# Nanobody substitutions against a ParE toxin

The target is the ParE toxin of the parDE type II toxin-antitoxin system from Bacillota.

Target sequence: MRIEISRQAEKDLAKIEMPIRKRIIKELLDLENSLAGKDIKKLKGEIDRWRLRVGDYHIIMTIDQDKVIILVLHIGHRREIYR

Starting nanobody, numbered sequentially along the chain: QVQLVESGGGLVQAGGTLKLSCAASGSISSMELLAWYRQAPGKQRELVASIWDGGRTNYADSVKGRFTISKDNAENTLYLRMNSLKPEDTAVYYCKAYEVIGARVLHYWGQGTQVTVSS

This is the structural model for those sequences.
Amino acid sequence: MRIEISRQAEKDLAKIEMPIRKRIIKELLDLENSLAGKDIKKLKGEIDRWRLRVGDYHIIMTIDQDKVIILVLHIGHRREIYR
Amino acid sequence: QVQLVESGGGLVQAGGTLKLSCAASGSISSMELLAWYRQAPGKQRELVASIWDGGRTNYADSVKGRFTISKDNAENTLYLRMNSLKPEDTAVYYCKAYEVIGARVLHYWGQGTQVTVSS
């Protein structure tokens, strides 16, 4: 499984301070090893949208059904990503 | 740009040992994660083993206890020691590196080295 980070997600990450930014990036890279044990939920009412939680942050992503690519769409604080 | 070149592949009998090397054209100490992947004929490329910059390792269940990933930052080289080889281990083995620069993750792949395990 390969992780791709969108331009929007890169912008979101750049606004997050160290060490939290590094922790989020490491958790994203670890998804290439396994999805098991990660706080991942499929978002209700949206097609191919998944949320990974790392601390107070939510990562919105798509998972290719061929299991080749996870695309990270955007990252935000849980209070900013309730819609 | 970092280039990765694998070596050490070849033909070996079942039960044998091989050690793969992946030489980087730049510093691997800046790589957040380094990995070995493999691709058997007609199959998708799969993760074999990975090593984090801090030394934590991960292995596919199929190779646990038989394979060892390691790295040498001074030599800019990633290794995979393969013991107790089986015909099922026959594949092209690829080196991969992940470099994190700020909020960006850069991906580098090697060209691959063939490992063939005869029964």

All structures and binding effects here are model predictions, and experiments might show something different.

## Round 1: Ala103Asp + His107Gln

Ala103Asp + His107Gln, both in the nanobody's CDR3, is strongly disfavored by the calculation. In the starting design, Ala103 rests against the target's Leu13 and Ala14, while His107 only grazes its Ile3 and Glu32. The variant cannot be placed reliably. A charge beside a nonpolar patch is a plausible problem, but the pair leaves the cause open.

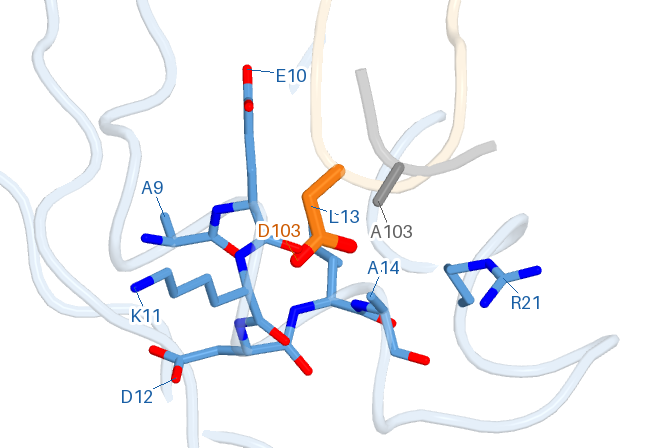
Ala103Asp overlaid on the earlier pose near target Leu13 and Ala14, with the old side chain gray, the new one orange and target residues blue. In every panel, a dashed line is a polar contact in that particular model; the text counts only contacts that most of the models share.

## Round 2: Trp52Phe + Ala103Gly

The predicted effect of Trp52Phe + Ala103Gly is strongly negative. Trp52, in CDR2, lies across Lys26, Leu29 and Asp30 on a target helix. Both substitutions shrink side chains that touch the toxin, and no dependable binding geometry emerges. Either or both could be responsible.

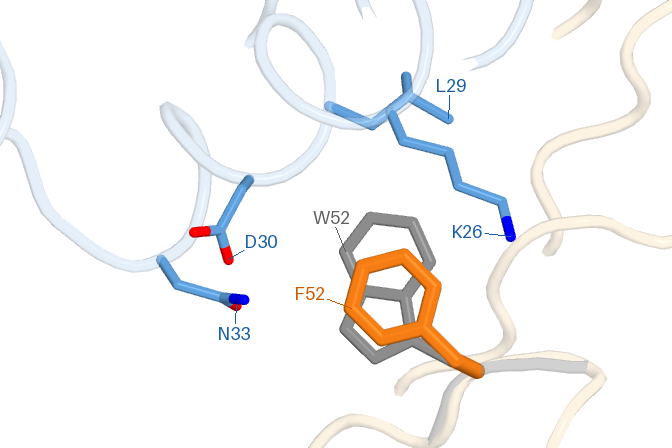
Trp52Phe overlaid on the earlier pose, with target Lys26, Leu29, Asp30 and Asn33.

## Round 3: His107Pro

His107Pro is predicted to boost binding and becomes the baseline. The histidine's contacts were marginal, and proline makes no lasting ones. The gains appear elsewhere: nanobody Leu33 now meets target Leu29, and nanobody Val105 reaches target Ile25. Proline restricts the backbone, so it may hold CDR3 in a shape that fits better.

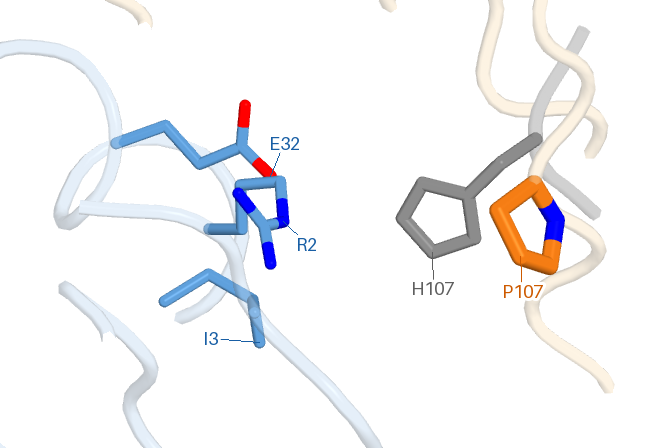
His107Pro with target Arg2, Ile3 and Glu32.

## Round 4: Ala103Gly

On its own, Ala103Gly is expected to give a much weaker binder. It removes the methyl group that sits against the target's Leu13 and Ala14, and the modelled placement becomes uncertain. Lost nonpolar contact and a more flexible loop could both contribute. This substitution may also be enough to explain round 2.

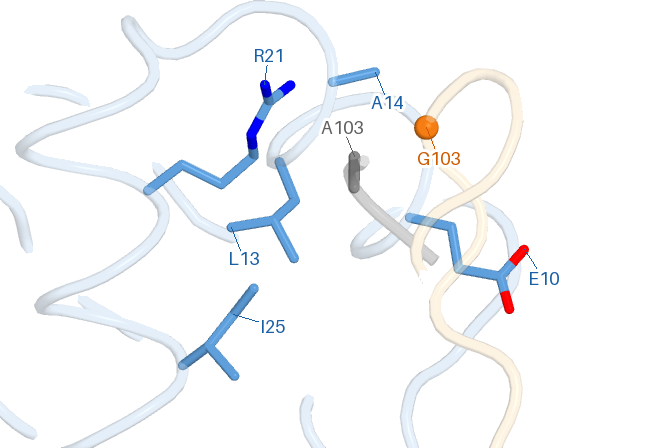
Ala103Gly with target Glu10, Leu13, Ala14, Arg21 and Ile25.

## Round 5: Glu32Asp

The calculation strongly disfavors Glu32Asp. The nanobody's Glu32, in CDR1, forms salt bridges with the target's Lys22 and Lys26 and also lies against Leu29. Aspartate keeps the charge but is one carbon shorter, and the variant has no trustworthy fit. Reach seems to matter here along with charge.

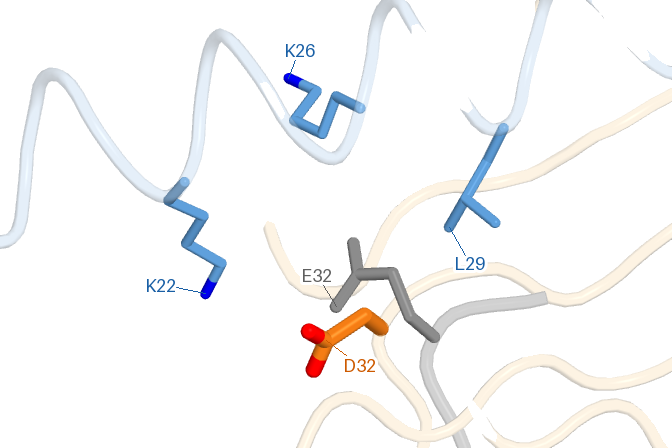
Glu32Asp with target Lys22, Lys26 and Leu29.

## Round 6: Leu33Ile

Leu33Ile, also in CDR1, is predicted to diminish binding. Leucine sits against target Leu29, whereas isoleucine only brushes it. The two are the same size, so isoleucine's branching near the backbone probably puts its bulk in a less useful place.

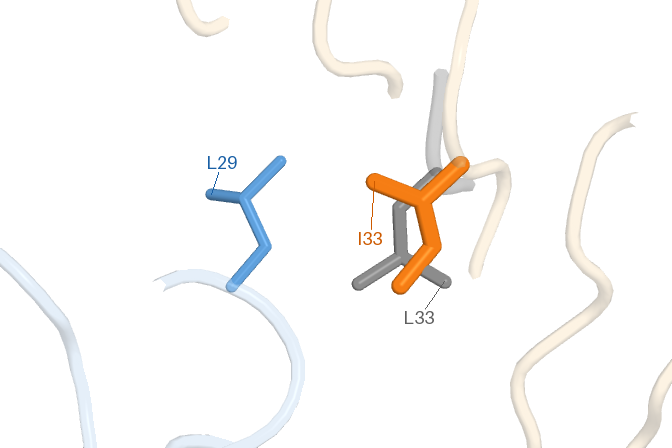
Leu33Ile with target Leu29.

## Round 7: Val105Leu

Val105Leu has a large negative predicted effect. In CDR3, valine contacts the target's Ile5 and Ile25. Leucine keeps Ile5 but trades Ile25 for Leu29, and the neighboring nanobody Arg104 loses its salt bridge and close contact with target Glu10. The larger side chain may push the loop out of position.

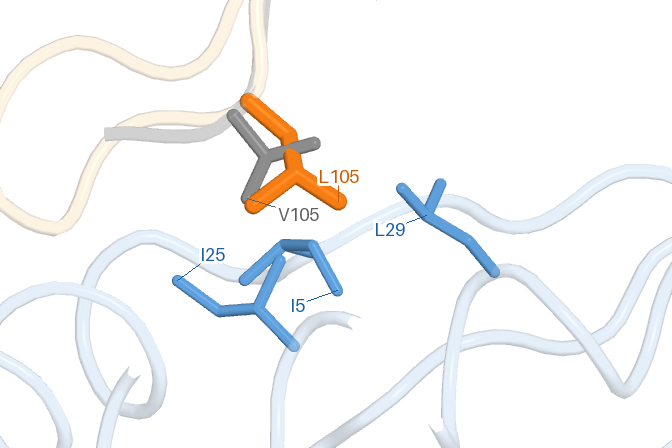
Val105Leu with target Ile5, Ile25 and Leu29.

## Round 8: Lys96Trp

With Lys96Trp, the nanobody is expected to be a far weaker binder. Lys96, at the base of CDR3, forms a salt bridge with the target's Glu32, and with tryptophan there the model finds no convincing arrangement. The lost charge, the bulky ring or both may be the reason.

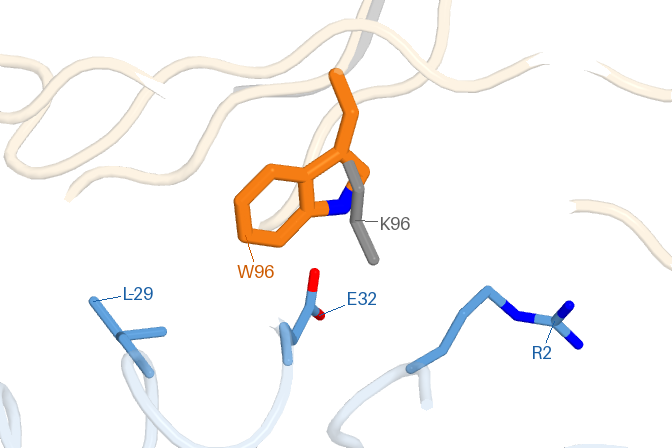
Lys96Trp overlaid on the earlier pose, with target Arg2, Leu29 and Glu32.

## Round 9: Ser50Lys

Ser50Lys is disfavored by the calculation. This CDR2 serine hydrogen-bonds to target Asn33. Lysine lies against that residue instead and forms a salt bridge with target Asp30, while nanobody Arg104 loses its hold on target Glu10. The new charge pair apparently does not repay what is lost.

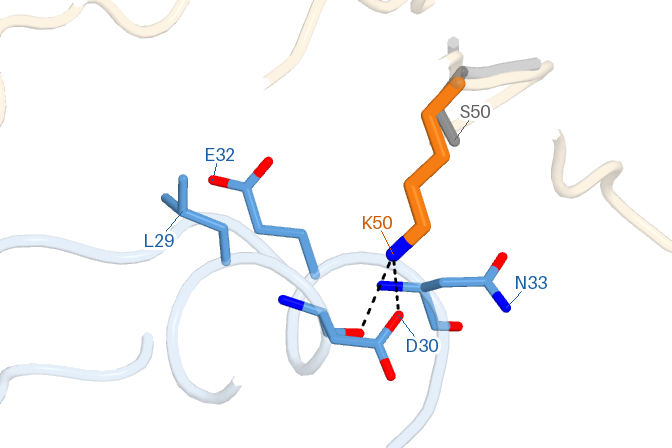
Ser50Lys with target Leu29, Asp30, Glu32 and Asn33.

## Round 10: Leu33Arg

Leu33Arg leaves predicted binding about the same, so the baseline keeps leucine. Arginine preserves the contact with target Leu29 and adds a salt bridge to target Glu32 and a hydrogen bond to target Asn33. Nanobody Asn58 also bonds to that asparagine, and framework Gln44 meets target Lys67. The contacts alone do not explain why these additions bring no gain.

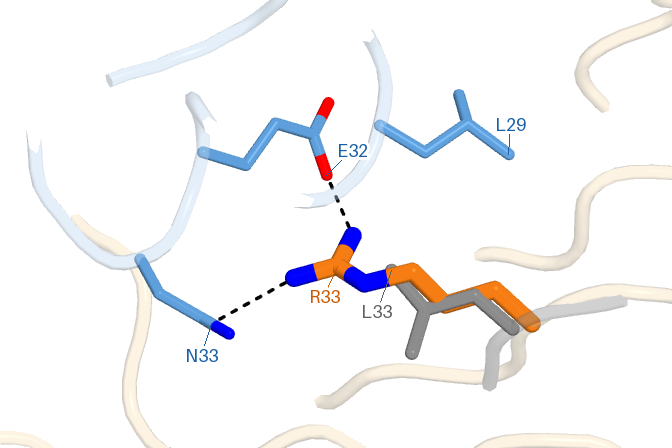
Leu33Arg with target Leu29, Glu32 and Asn33.

## Round 11: Glu32Trp + Trp52Tyr

Glu32Trp + Trp52Tyr is predicted to diminish binding sharply. It removes the acid facing the target's Lys22 and Lys26 and shrinks the ring over its Leu29 and Asp30, leaving the complex poorly defined. Round 5 makes the loss of glutamate a likely cause, though the tyrosine's share is unknown.

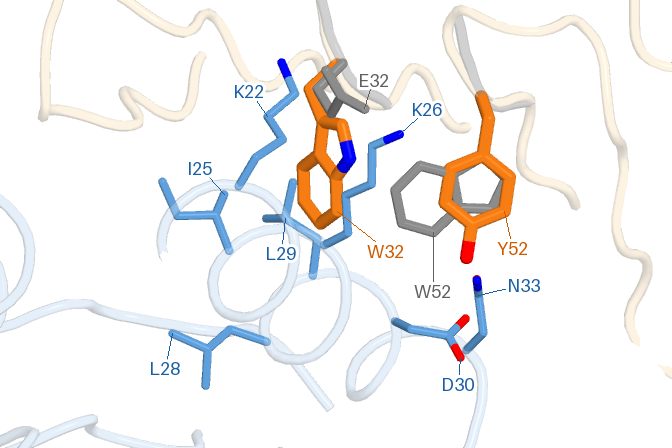
Glu32Trp + Trp52Tyr overlaid on the earlier pose, with target Lys22, Lys26, Leu29 and Asp30.

## Round 12: Trp52Asp

The predicted effect of Trp52Asp is negative. Tryptophan's contacts with the target helix disappear, and aspartate makes no persistent replacements. Nanobody Asp53 picks up a salt bridge with target Lys26, but nanobody Glu32 loses its bridge to target Lys22, and nanobody Arg104 loses close contact with target Glu10. An acid near the target's Asp30 may be unwelcome.

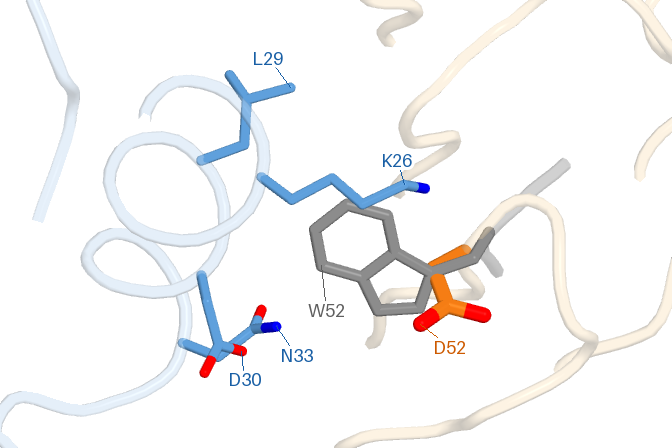
Trp52Asp with target Lys26, Leu29, Asp30 and Asn33.

## Round 13: Ser50Pro

Ser50Pro is expected to make a weaker binder. Proline cannot supply serine's hydrogen bond to target Asn33 and scarcely reaches it, and nanobody Asn58 loses its contact there too. Since lysine also gives up this bond, a small hydroxyl side chain seems well suited to position 50.

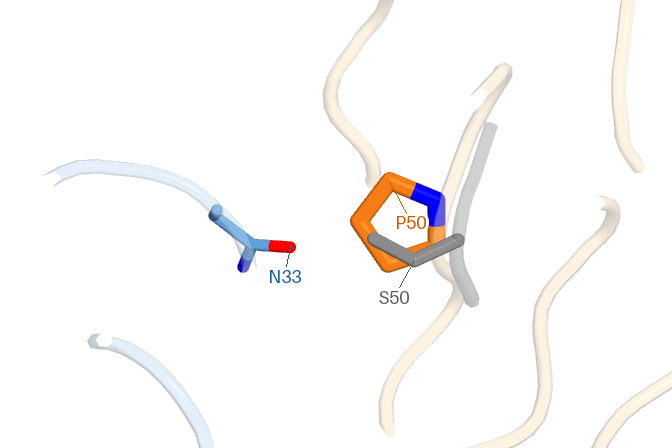
Ser50Pro with target Asn33.

## Round 14: Leu33Lys

The calculation favors Leu33Lys, which joins His107Pro in the baseline. Like leucine, lysine lies against target Leu29, but it also forms a salt bridge with target Glu32 and hydrogen bonds with target Asn33 and the backbone of Leu29. Elsewhere, nanobody Tyr37 bonds to the backbone of target Met1, and nanobody Asn58 to target Asn33.

Arginine offered the same charge without a gain. Lysine's compact tip and its extra bond to the backbone may make the difference.

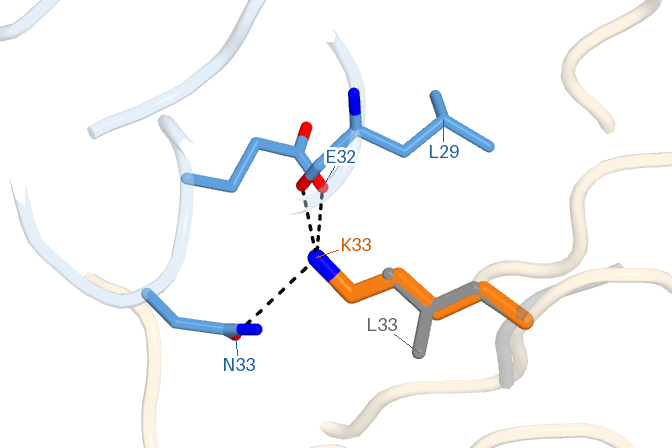
Leu33Lys with target Leu29, Glu32 and Asn33.

## Round 15: Trp52Gly

Trp52Gly has essentially no predicted effect and is not carried forward. Glycine gives up all of tryptophan's contacts. Nanobody Glu32 also loses its salt bridges to target Lys22 and Lys26, and nanobody Asn58 its hydrogen bond to target Asn33.

Nanobody Asp53 pairs with target Lys26, which may partly compensate. The ring looks dispensable on this baseline, so round 12 may reflect the added acid more than the missing tryptophan, although the baselines differ.

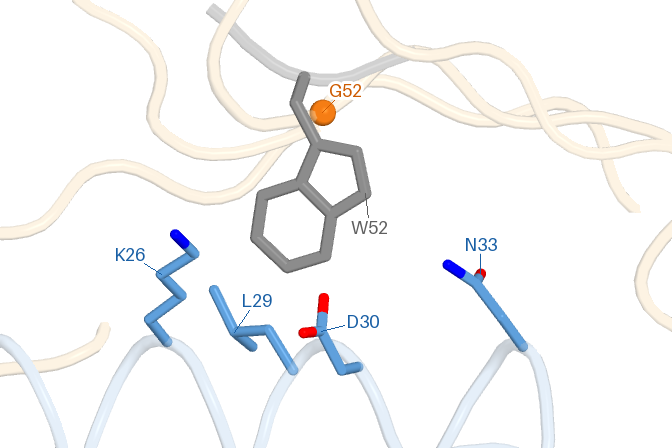
Trp52Gly with target Lys26, Leu29, Asp30 and Asn33.

## Round 16: Asn58Ser

Asn58Ser is about neutral in the calculation, and the baseline stands. At this CDR2 position, serine keeps the hydrogen bond to target Asn33 but loses asparagine's broader contact. Nanobody Leu47 gains contact with target Glu32, while nanobody Trp52 leaves target Lys26. A smaller polar group seems sufficient here.

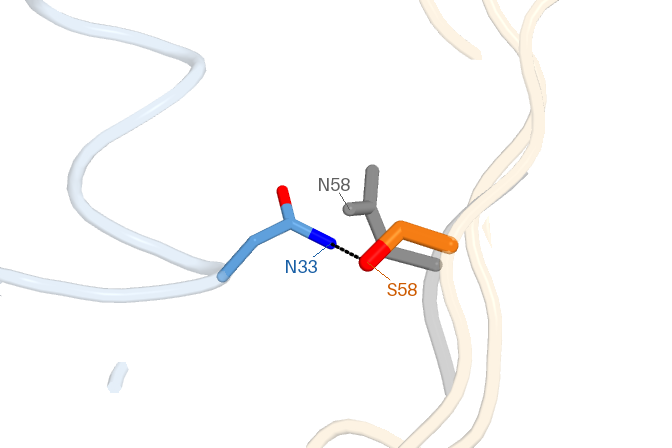
Asn58Ser with target Asn33.

## Round 17: Lys33Gln

Lys33Gln is predicted to diminish binding. Neutral glutamine only skims the target's Leu29, Glu32 and Asn33, losing lysine's salt bridge and hydrogen bonds. Nanobody Tyr37 also loses its contacts with target Met1 and Arg2. Polarity alone appears to be a poor replacement for a well-placed positive charge.

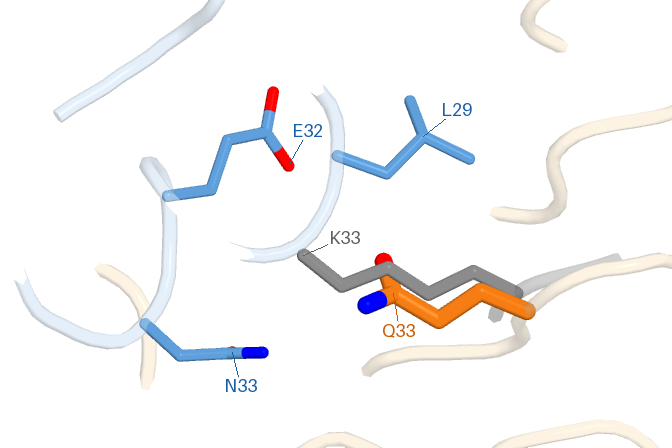
Lys33Gln with target Leu29, Glu32 and Asn33.

## Round 18: Lys33Ile + Gly102Leu

For Lys33Ile + Gly102Leu, the predicted effect is strongly negative. Isoleucine drops lysine's polar bonds and hardly meets target Leu29. Leu102, in CDR3, remains as marginal against target Arg21 and Ile25 as glycine was.

Nanobody Glu32 loses close contact with target Lys26 and Leu29, as does nanobody Tyr37 with target Arg2, though nanobody Asp53 gains a salt bridge to Lys26. Rounds 6 and 17 cast suspicion on the isoleucine, but Leu102 may contribute too.

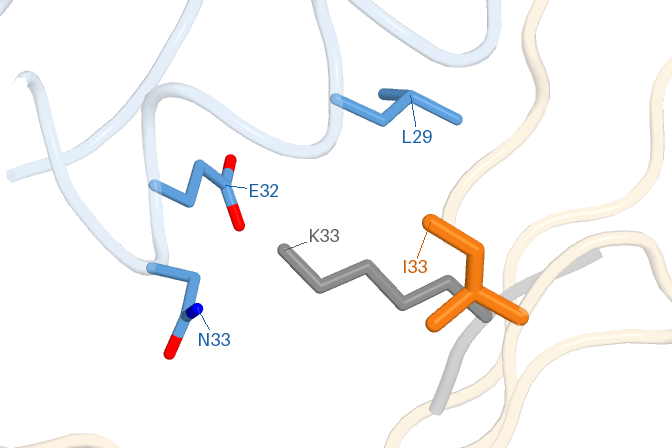
Lys33Ile with target Leu29, Glu32 and Asn33.

## Round 19: Asn58Gln + Tyr98Val

Asn58Gln + Tyr98Val is expected to give a stronger binder, and both substitutions enter the baseline. The longer Gln58 still lies against target Asn33 but moves its hydrogen bond to target Asp30. Val98, in CDR3, keeps tyrosine's contact with target Leu29 and gives up its contact and hydrogen bond with target Glu32.

Nanobody Leu47 now meets that glutamate, while nanobody Lys33 no longer presses against Leu29. Better reach at position 58 or less crowding at 98 could explain the gain, but neither substitution is tested alone.

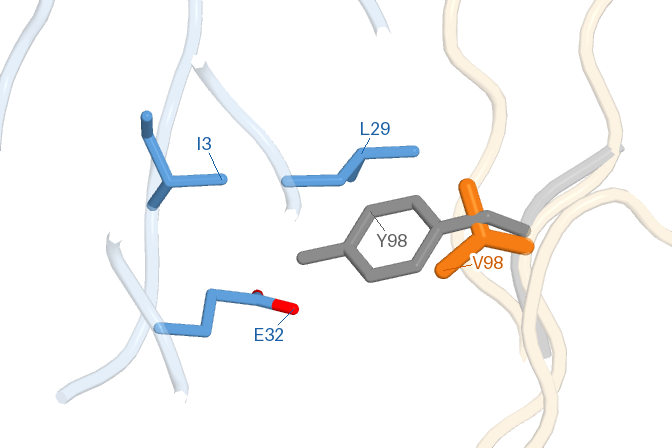
Tyr98Val with target Ile3, Leu29 and Glu32.

## The final design

The best design carries Leu33Lys + Asn58Gln + Tyr98Val + His107Pro. It is predicted to bind much more strongly than the starting nanobody, with a confidently modelled interface.

Final sequence: QVQLVESGGGLVQAGGTLKLSCAASGSISSMEKLAWYRQAPGKQRELVASIWDGGRTQYADSVKGRFTISKDNAENTLYLRMNSLKPEDTAVYYCKAVEVIGARVLPYWGQGTQVTVSS

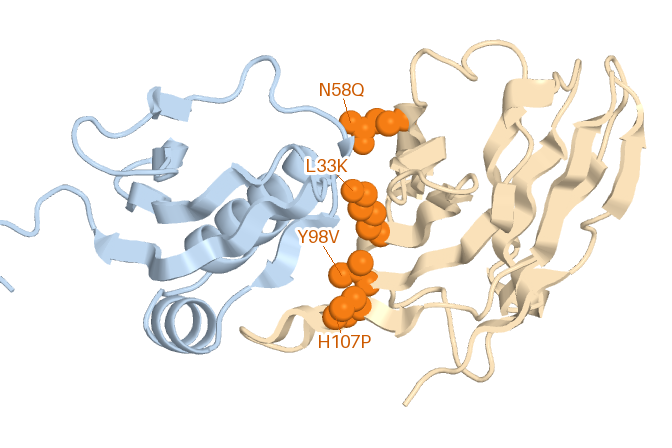
The whole final complex, with the target pale blue, the nanobody pale orange and side chains that differ from the start as orange spheres.

## What this target wants from a binder

The predictions favor matching charges along the target helix running through Lys22 to Asn33. The target's Lys22 and Lys26 suit a full-length glutamate at nanobody position 32, while its own Glu32 suits lysines at nanobody positions 33 and 96. Its Asn33 and Asp30 take polar partners, supplied by nanobody Ser50 and Gln58, with the untested Arg56 adding a salt bridge to Asp30.

In CDR3, the calculation favors compact nonpolar side chains: Ala103 against target Leu13 and Ala14, and Val105 against target Ile5 and Ile25. Nanobody Val100 also meets Ile25, and Val98, favored together with Gln58, meets Leu29. Proline at 107 seems to help through loop shape, while Trp52 matters less than its size suggests.

The predictions argue against shortening the nanobody's Glu32, trimming Ala103 to glycine, enlarging Val105 to leucine or putting tryptophan at 96. They also disfavor isoleucine or glutamine at 33, lysine or proline at 50, and aspartate at 52. Throughout, a new contact is best judged alongside what it costs elsewhere in the interface.